Side-chain replacements in a minibinder against chloramphenicol 3-O-phosphotransferase

The target is chloramphenicol 3-O-phosphotransferase from Rhizobium.

Target sequence: MAKPSKPKKPAKINVSDEGMKSHTDALLAHTFALKENTATLEALAELISGTEKGCCTVTYDGLKRDDQFPGYTKIQCIKKAKELGGTADWLPGECAQ

Starting sequence of the 94-residue minibinder: SDEEERRKFEKIIKIIKKLIKNFDKAYKLVKEEEEEDDDDDDLEIKLSIIRTILNALKELLKLLKRSGDSSSDEVKDIAADIVEDAKELLRKSA

All structures and changes in binding described here are computed predictions, not laboratory measurements.

In the first step, grafting A26R, E35Q and A79G onto the starting design loosens its predicted grip on the target. Beforehand, binder Ala26 in helix 1 grazes target His30 and Leu34, binder Glu35 has no steady partner, and binder Ala79 in helix 3 brushes target Ile48 and Ile75. The variant cannot be placed reliably, so its contacts are unknown. Arginine may crowd the interface and glycine may destabilize the helix, but neither is tested alone. The starting design remains the incumbent, the best so far and the basis for the next step.

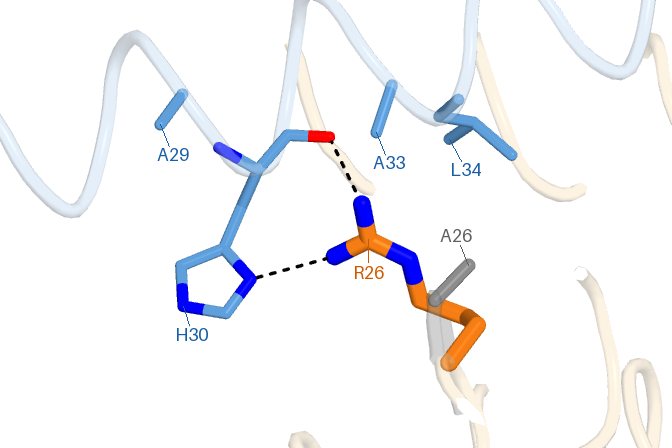
A26R is shown with the old side chain in gray, the new one in orange, and target Ala29, His30, Ala33 and Leu34 in blue. In every panel, a dashed line is a polar contact in that particular model; the text goes by what most predictions agree on, which may be fewer bonds.

When it comes to A26S and E33L, both in helix 1, predicted binding gets better. Binder Glu33 rests against target His23 alone, whereas Leu33 also reaches target Ala26 and Leu27, a nonpolar patch that plausibly suits leucine. Binder Ser26 makes only light contact, with target His30 and Asn37, and binder Ser93 gains a backbone hydrogen bond to target Thr31. Both replacements are carried forward.

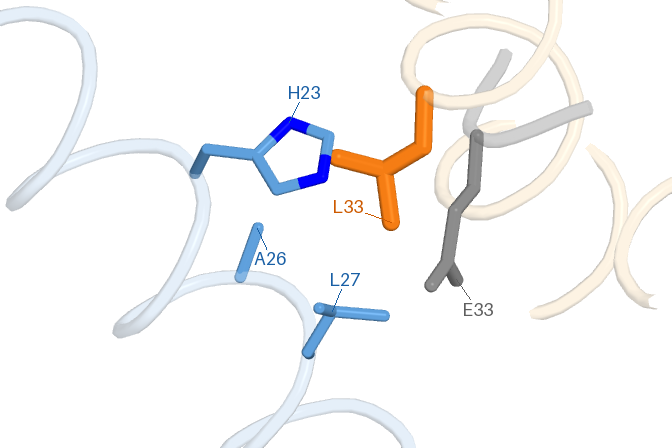
E33L is shown beside target His23, Ala26 and Leu27.

Incorporating I16F, D73A and I82L is expected to reduce affinity sharply. In the incumbent, Ile16 of helix 1 lies against target Leu44, while in helix 3 Asp73 forms a salt bridge with target Lys74 and Ile82 meets target Leu41. No dependable arrangement emerges for the variant. Reshaped hydrophobic contacts, the missing charge or both could be responsible, and the incumbent stands.

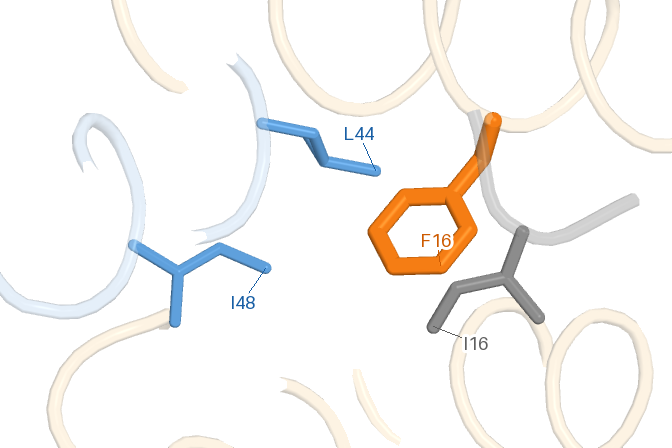
I16F is shown with target Leu44 and Ile48.

If L29F is made in this binder, predicted binding goes up. Leu29 in helix 1 contacts target Ala26 and His30, and phenylalanine keeps both while adding target Leu27. Nearby, binder Ser26 gains a hydrogen bond to target His30 as binder Val30 loses contact with it. The broad aromatic ring appears to cover this stretch of target helix more fully, and the variant becomes the incumbent.

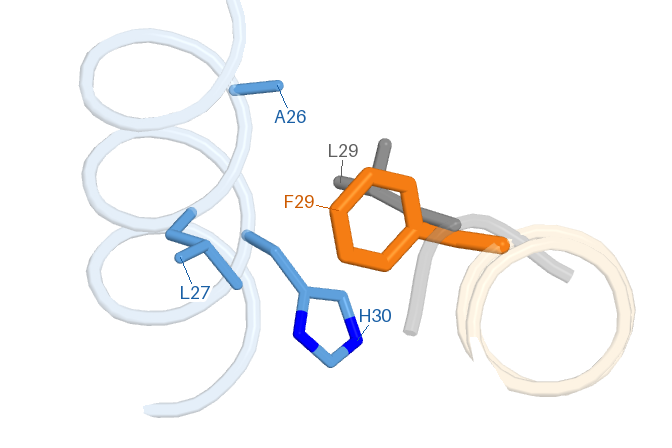
L29F is shown against target Ala26, Leu27 and His30.

What F23M, S70R and D73A produce is far weaker modelled binding. Binder Phe23 in helix 1 spans target Asn37 and Leu41, but methionine retains only Asn37. Loop residue Ser70 skims target Ile48, whereas arginine finds no steady partner, and Ala73 gives up the salt bridge to target Lys74. Binder Asp81 also loses its salt bridge to target Lys82, and Ser26 its hydrogen bond. None of the three is kept. D73A now figures in two large losses, which casts suspicion on it without isolating it.

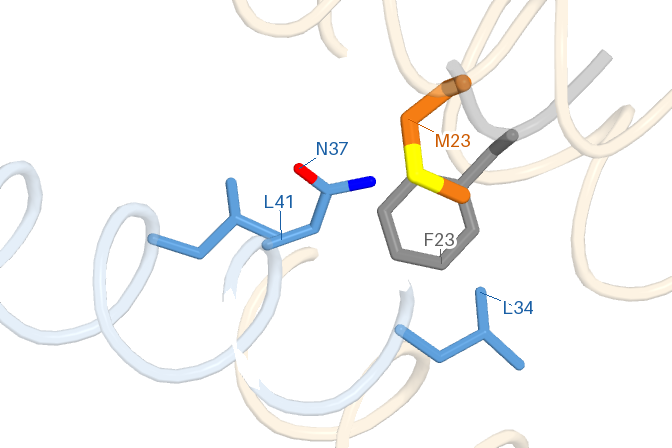
F23M is shown near target Leu34, Asn37 and Leu41.

The computed interaction made by the L19W variant loses a great deal of strength against the incumbent. Binder Leu19 in helix 1 nestles among target Asn37, Thr40 and Leu41, and with tryptophan there the binder has no convincing placement. The indole may not fit a site that accommodates leucine, which is retained.

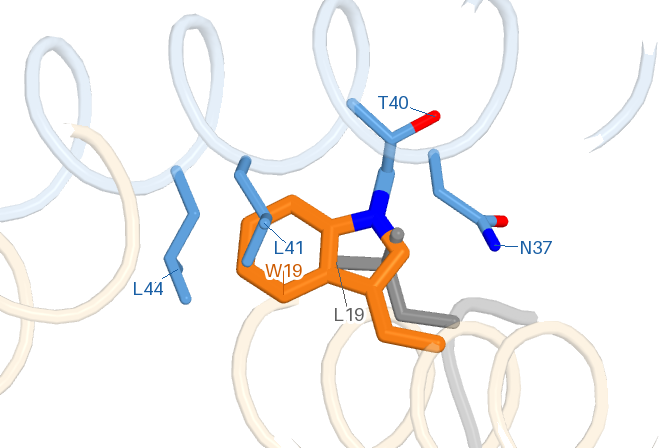
L19W is shown among target Asn37, Thr40, Leu41 and Leu44.

Grafting K76A, D77S and A79V onto helix 3 of the incumbent improves its predicted grip. Binder Lys76 lies against target Ile48, Ser49 and Lys74, so alanine, which only brushes the surface, may relieve repulsion between the lysines. Binder Ser77, like the aspartate before it, makes little contact. At binder position 79, alanine meets target Ala45, and valine extends to Ile48 as well, perhaps filling nonpolar space. Although a few contacts elsewhere lapse, all three replacements are adopted and share the credit.

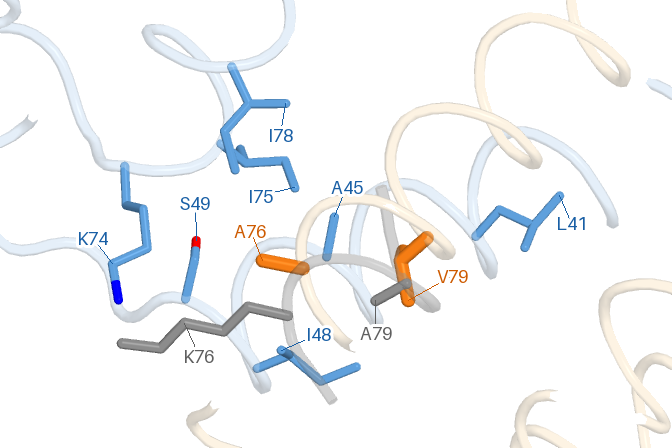
K76A and A79V are shown with target residues including Ala45, Ile48, Ser49 and Lys74.

With K11S, A76D and V79Y, predicted binding gets worse. Binder Asp76 gains a salt bridge to target Lys74 and a hydrogen bond to Ser49, while binder Tyr79 spreads over target Leu41, Leu44, Ala45 and Ile48 and bonds to the Leu41 backbone. Against this, shortening Lys11 in helix 1 removes its contact with target Leu47, and binder Val75 loses target Ile48. These mostly richer contacts do not readily explain the decline, though burying polar groups or accommodating a large ring may carry a cost. The incumbent is unchanged.

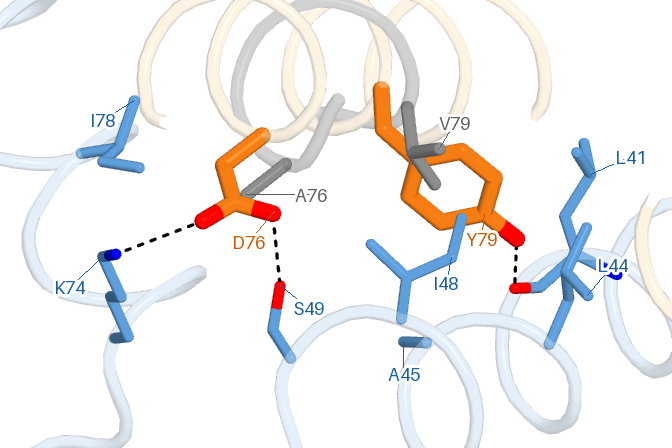
V79Y and A76D are shown with target residues including Leu41, Leu44, Ser49 and Lys74.

Incorporating L33E is not expected to alter affinity appreciably. By now binder Leu33 only skims target His23 and Leu27, and the restored glutamate forms a hydrogen bond to His23. This position seems to tolerate either chemistry, at least with binder Phe29 present, which cautions against crediting leucine alone for the earlier gain. Leu33 stays.

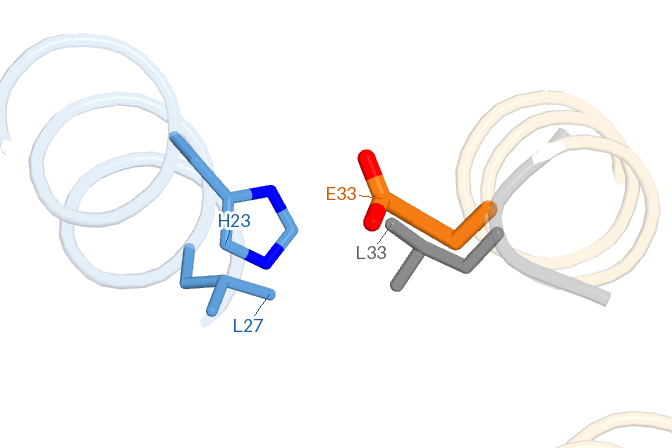
L33E is shown beside target His23 and Leu27.

If L19M is made, predicted binding goes down steeply. The contacts of binder Leu19 with target Asn37, Thr40 and Leu41 again give way to an uncertain placement. Methionine is hydrophobic and close to leucine in size, so bulk alone cannot explain both results at this position. The site more likely depends on the compact, branched shape of leucine, which the incumbent keeps.

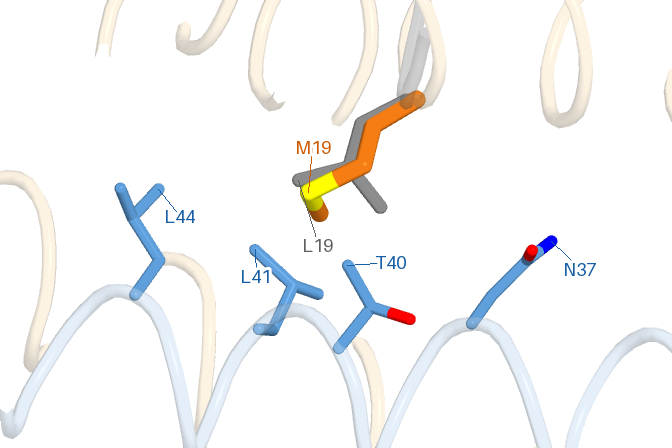
L19M, laid onto the earlier design's pose, is shown with target Asn37, Thr40, Leu41 and Leu44.

What L89V produces is essentially unaltered predicted binding. Near the end of binder helix 3, valine meets target Leu34 as leucine does, suggesting that a smaller nonpolar group suffices. Target His30 meanwhile exchanges its hydrogen bond with binder Ser26 for one with binder Lys46. The replacement is not carried forward.

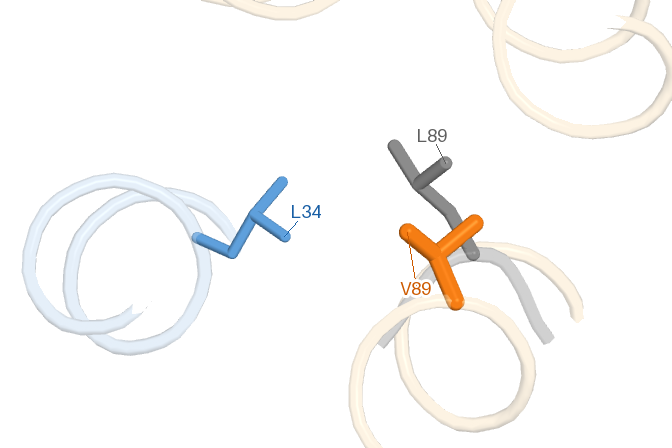
L89V is shown next to target Leu34.

The modelled interaction made by the A80V variant gains strength over the incumbent. Binder Ala80 in helix 3 scarcely reaches target Ile75, whereas valine settles against Ile75, Ile78, Lys79 and Lys82 of the target. Its extra methyl groups probably fill a gap lined by the isoleucines and the aliphatic stems of the lysines. Although binder Val79 loses touch with target Ile48, Val80 joins the incumbent.

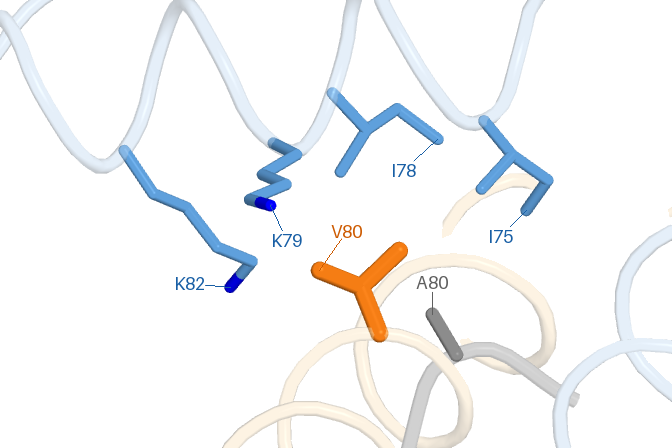
A80V is shown with target Ile75, Ile78, Lys79 and Lys82.

Grafting S70T, L90M and S93G onto the incumbent loosens its predicted grip. Thr70 in the binder loop, like serine, only grazes target Ile48. In helix 3, Met90 keeps the contacts of leucine with target Leu34 and Lys35 and adds Thr38. Binder Gly93, however, loses the backbone hydrogen bond to target Thr31, and the bond from binder Ser26 to target His30 also disappears. Glycine may fray the helix end, though the effects cannot be separated, and all three are discarded.

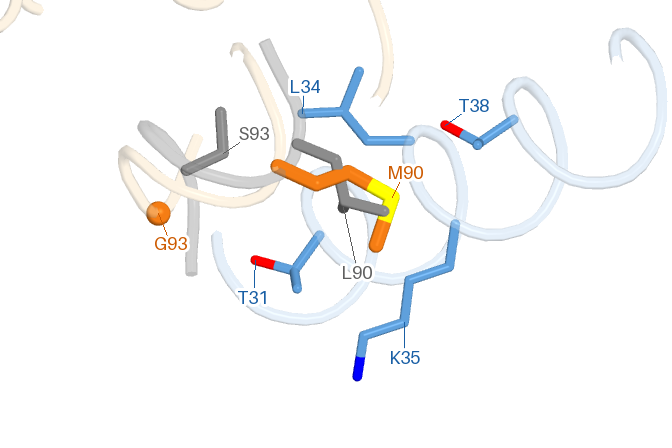
L90M and S93G are shown with target Thr31, Leu34, Lys35 and Thr38.

When it comes to K11I, V83I and E84N, computed binding gets better. Binder Val83 in helix 3 contacts only target Leu41, while isoleucine also reaches target Glu42 and Lys79. The other two replacements shed contacts: Ile11 has only a light touch on target Leu47, where lysine rested fully, and Asn84 surrenders the salt bridge that glutamate makes with target Lys79. Elsewhere, binder Val79 gains target Leu44 and binder Lys87 gains target Thr38. Closer packing along helix 3 may outweigh the losses, and the three are adopted together.

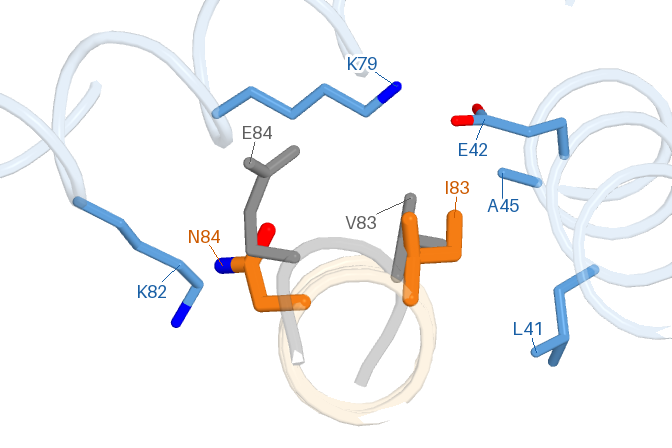
V83I and E84N are shown with target Leu41, Glu42, Ala45, Lys79 and Lys82.

Incorporating K8H is predicted to leave affinity about the same. Early in binder helix 1, lysine and histidine both lean on target Leu47 and form a hydrogen bond to its backbone. Either donor apparently serves, and the incumbent keeps Lys8.

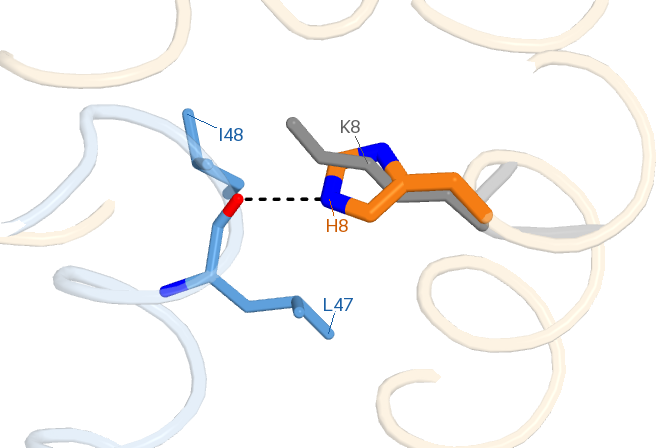
K8H is shown near target Leu47 and Ile48.

If L33M, D37S and L89Y are made, predicted binding more or less stays put. Binder Met33 sits more firmly on target Leu27 than leucine does, and binder loop position 37 has no steady contact before or after. Binder Tyr89 retains target Leu34 and adds a hydrogen bond to target His30, but the hydrogen bonds from binder Ser26 and Ser93 are lost. Gains and losses may cancel, and the incumbent stands.

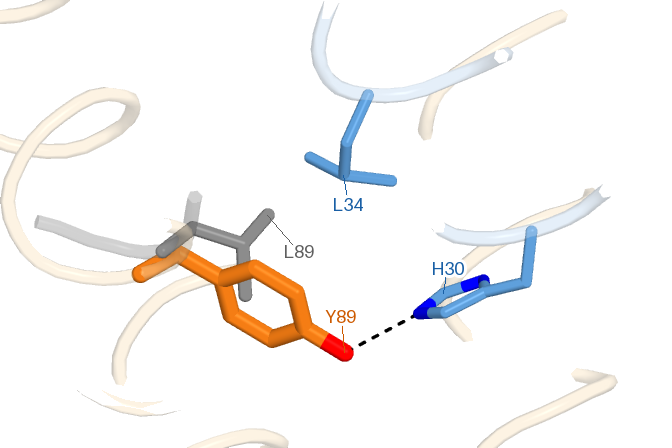
L89Y is shown beside target His30 and Leu34.

The best design overall therefore carries K11I, A26S, L29F, E33L, K76A, D77S, A79V, A80V, V83I and E84N. It is predicted to bind far better than the starting design, and its interface is modelled with confidence.

Final sequence: SDEEERRKFEIIIKIIKKLIKNFDKSYKFVKELEEEDDDDDDLEIKLSIIRTILNALKELLKLLKRSGDSSSDEVASIVVDIINDAKELLRKSA

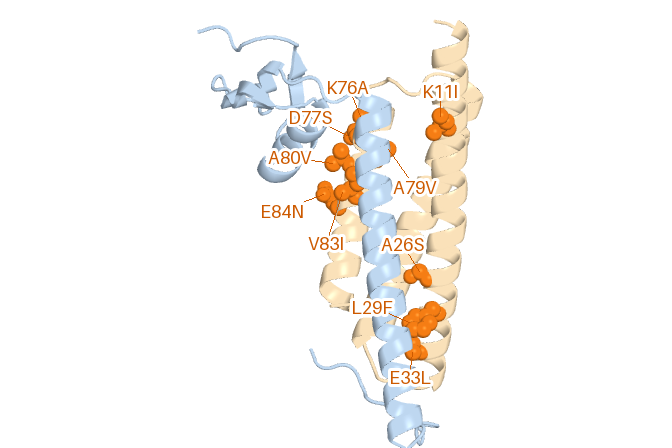
The whole final complex is shown with the target in pale blue, the binder in pale orange, and side chains that differ from the start as orange spheres.

The predictions favor a binder that lays two largely nonpolar helical faces against this target. In helix 1, Ile12 and Ile15 cover target Leu44, Leu19 and Phe23 engage target Asn37 and Leu41, and an aromatic ring at position 29 spans target Ala26, Leu27 and His30. In helix 3, modest branched side chains are favored, most clearly Val80 against target Ile75 and Ile78. Val79 and Ile83 fit the same pattern, although each arrives with other replacements, while Ile82 meets target Leu41 and Leu90 meets target Leu34. Around this core, the best model pairs binder Asp73, Asp81 and Lys87 with target Lys74, Lys82 and Glu42, respectively, and hydrogen-bonds binder Ser26 and Ser93 to target His30 and Thr31. Binder positions 8, 33 and 89 tolerate the alternatives tried.

The predictions most clearly disfavor exchanging binder Leu19 for tryptophan or methionine. On the weaker evidence of grouped replacements, they also argue against removing Asp73, putting glycine in helix 3, or placing bulky residues at binder positions 26 and 79. Throughout, side chains that fit the available space appear to matter more to predicted binding than added hydrogen bonds or salt bridges.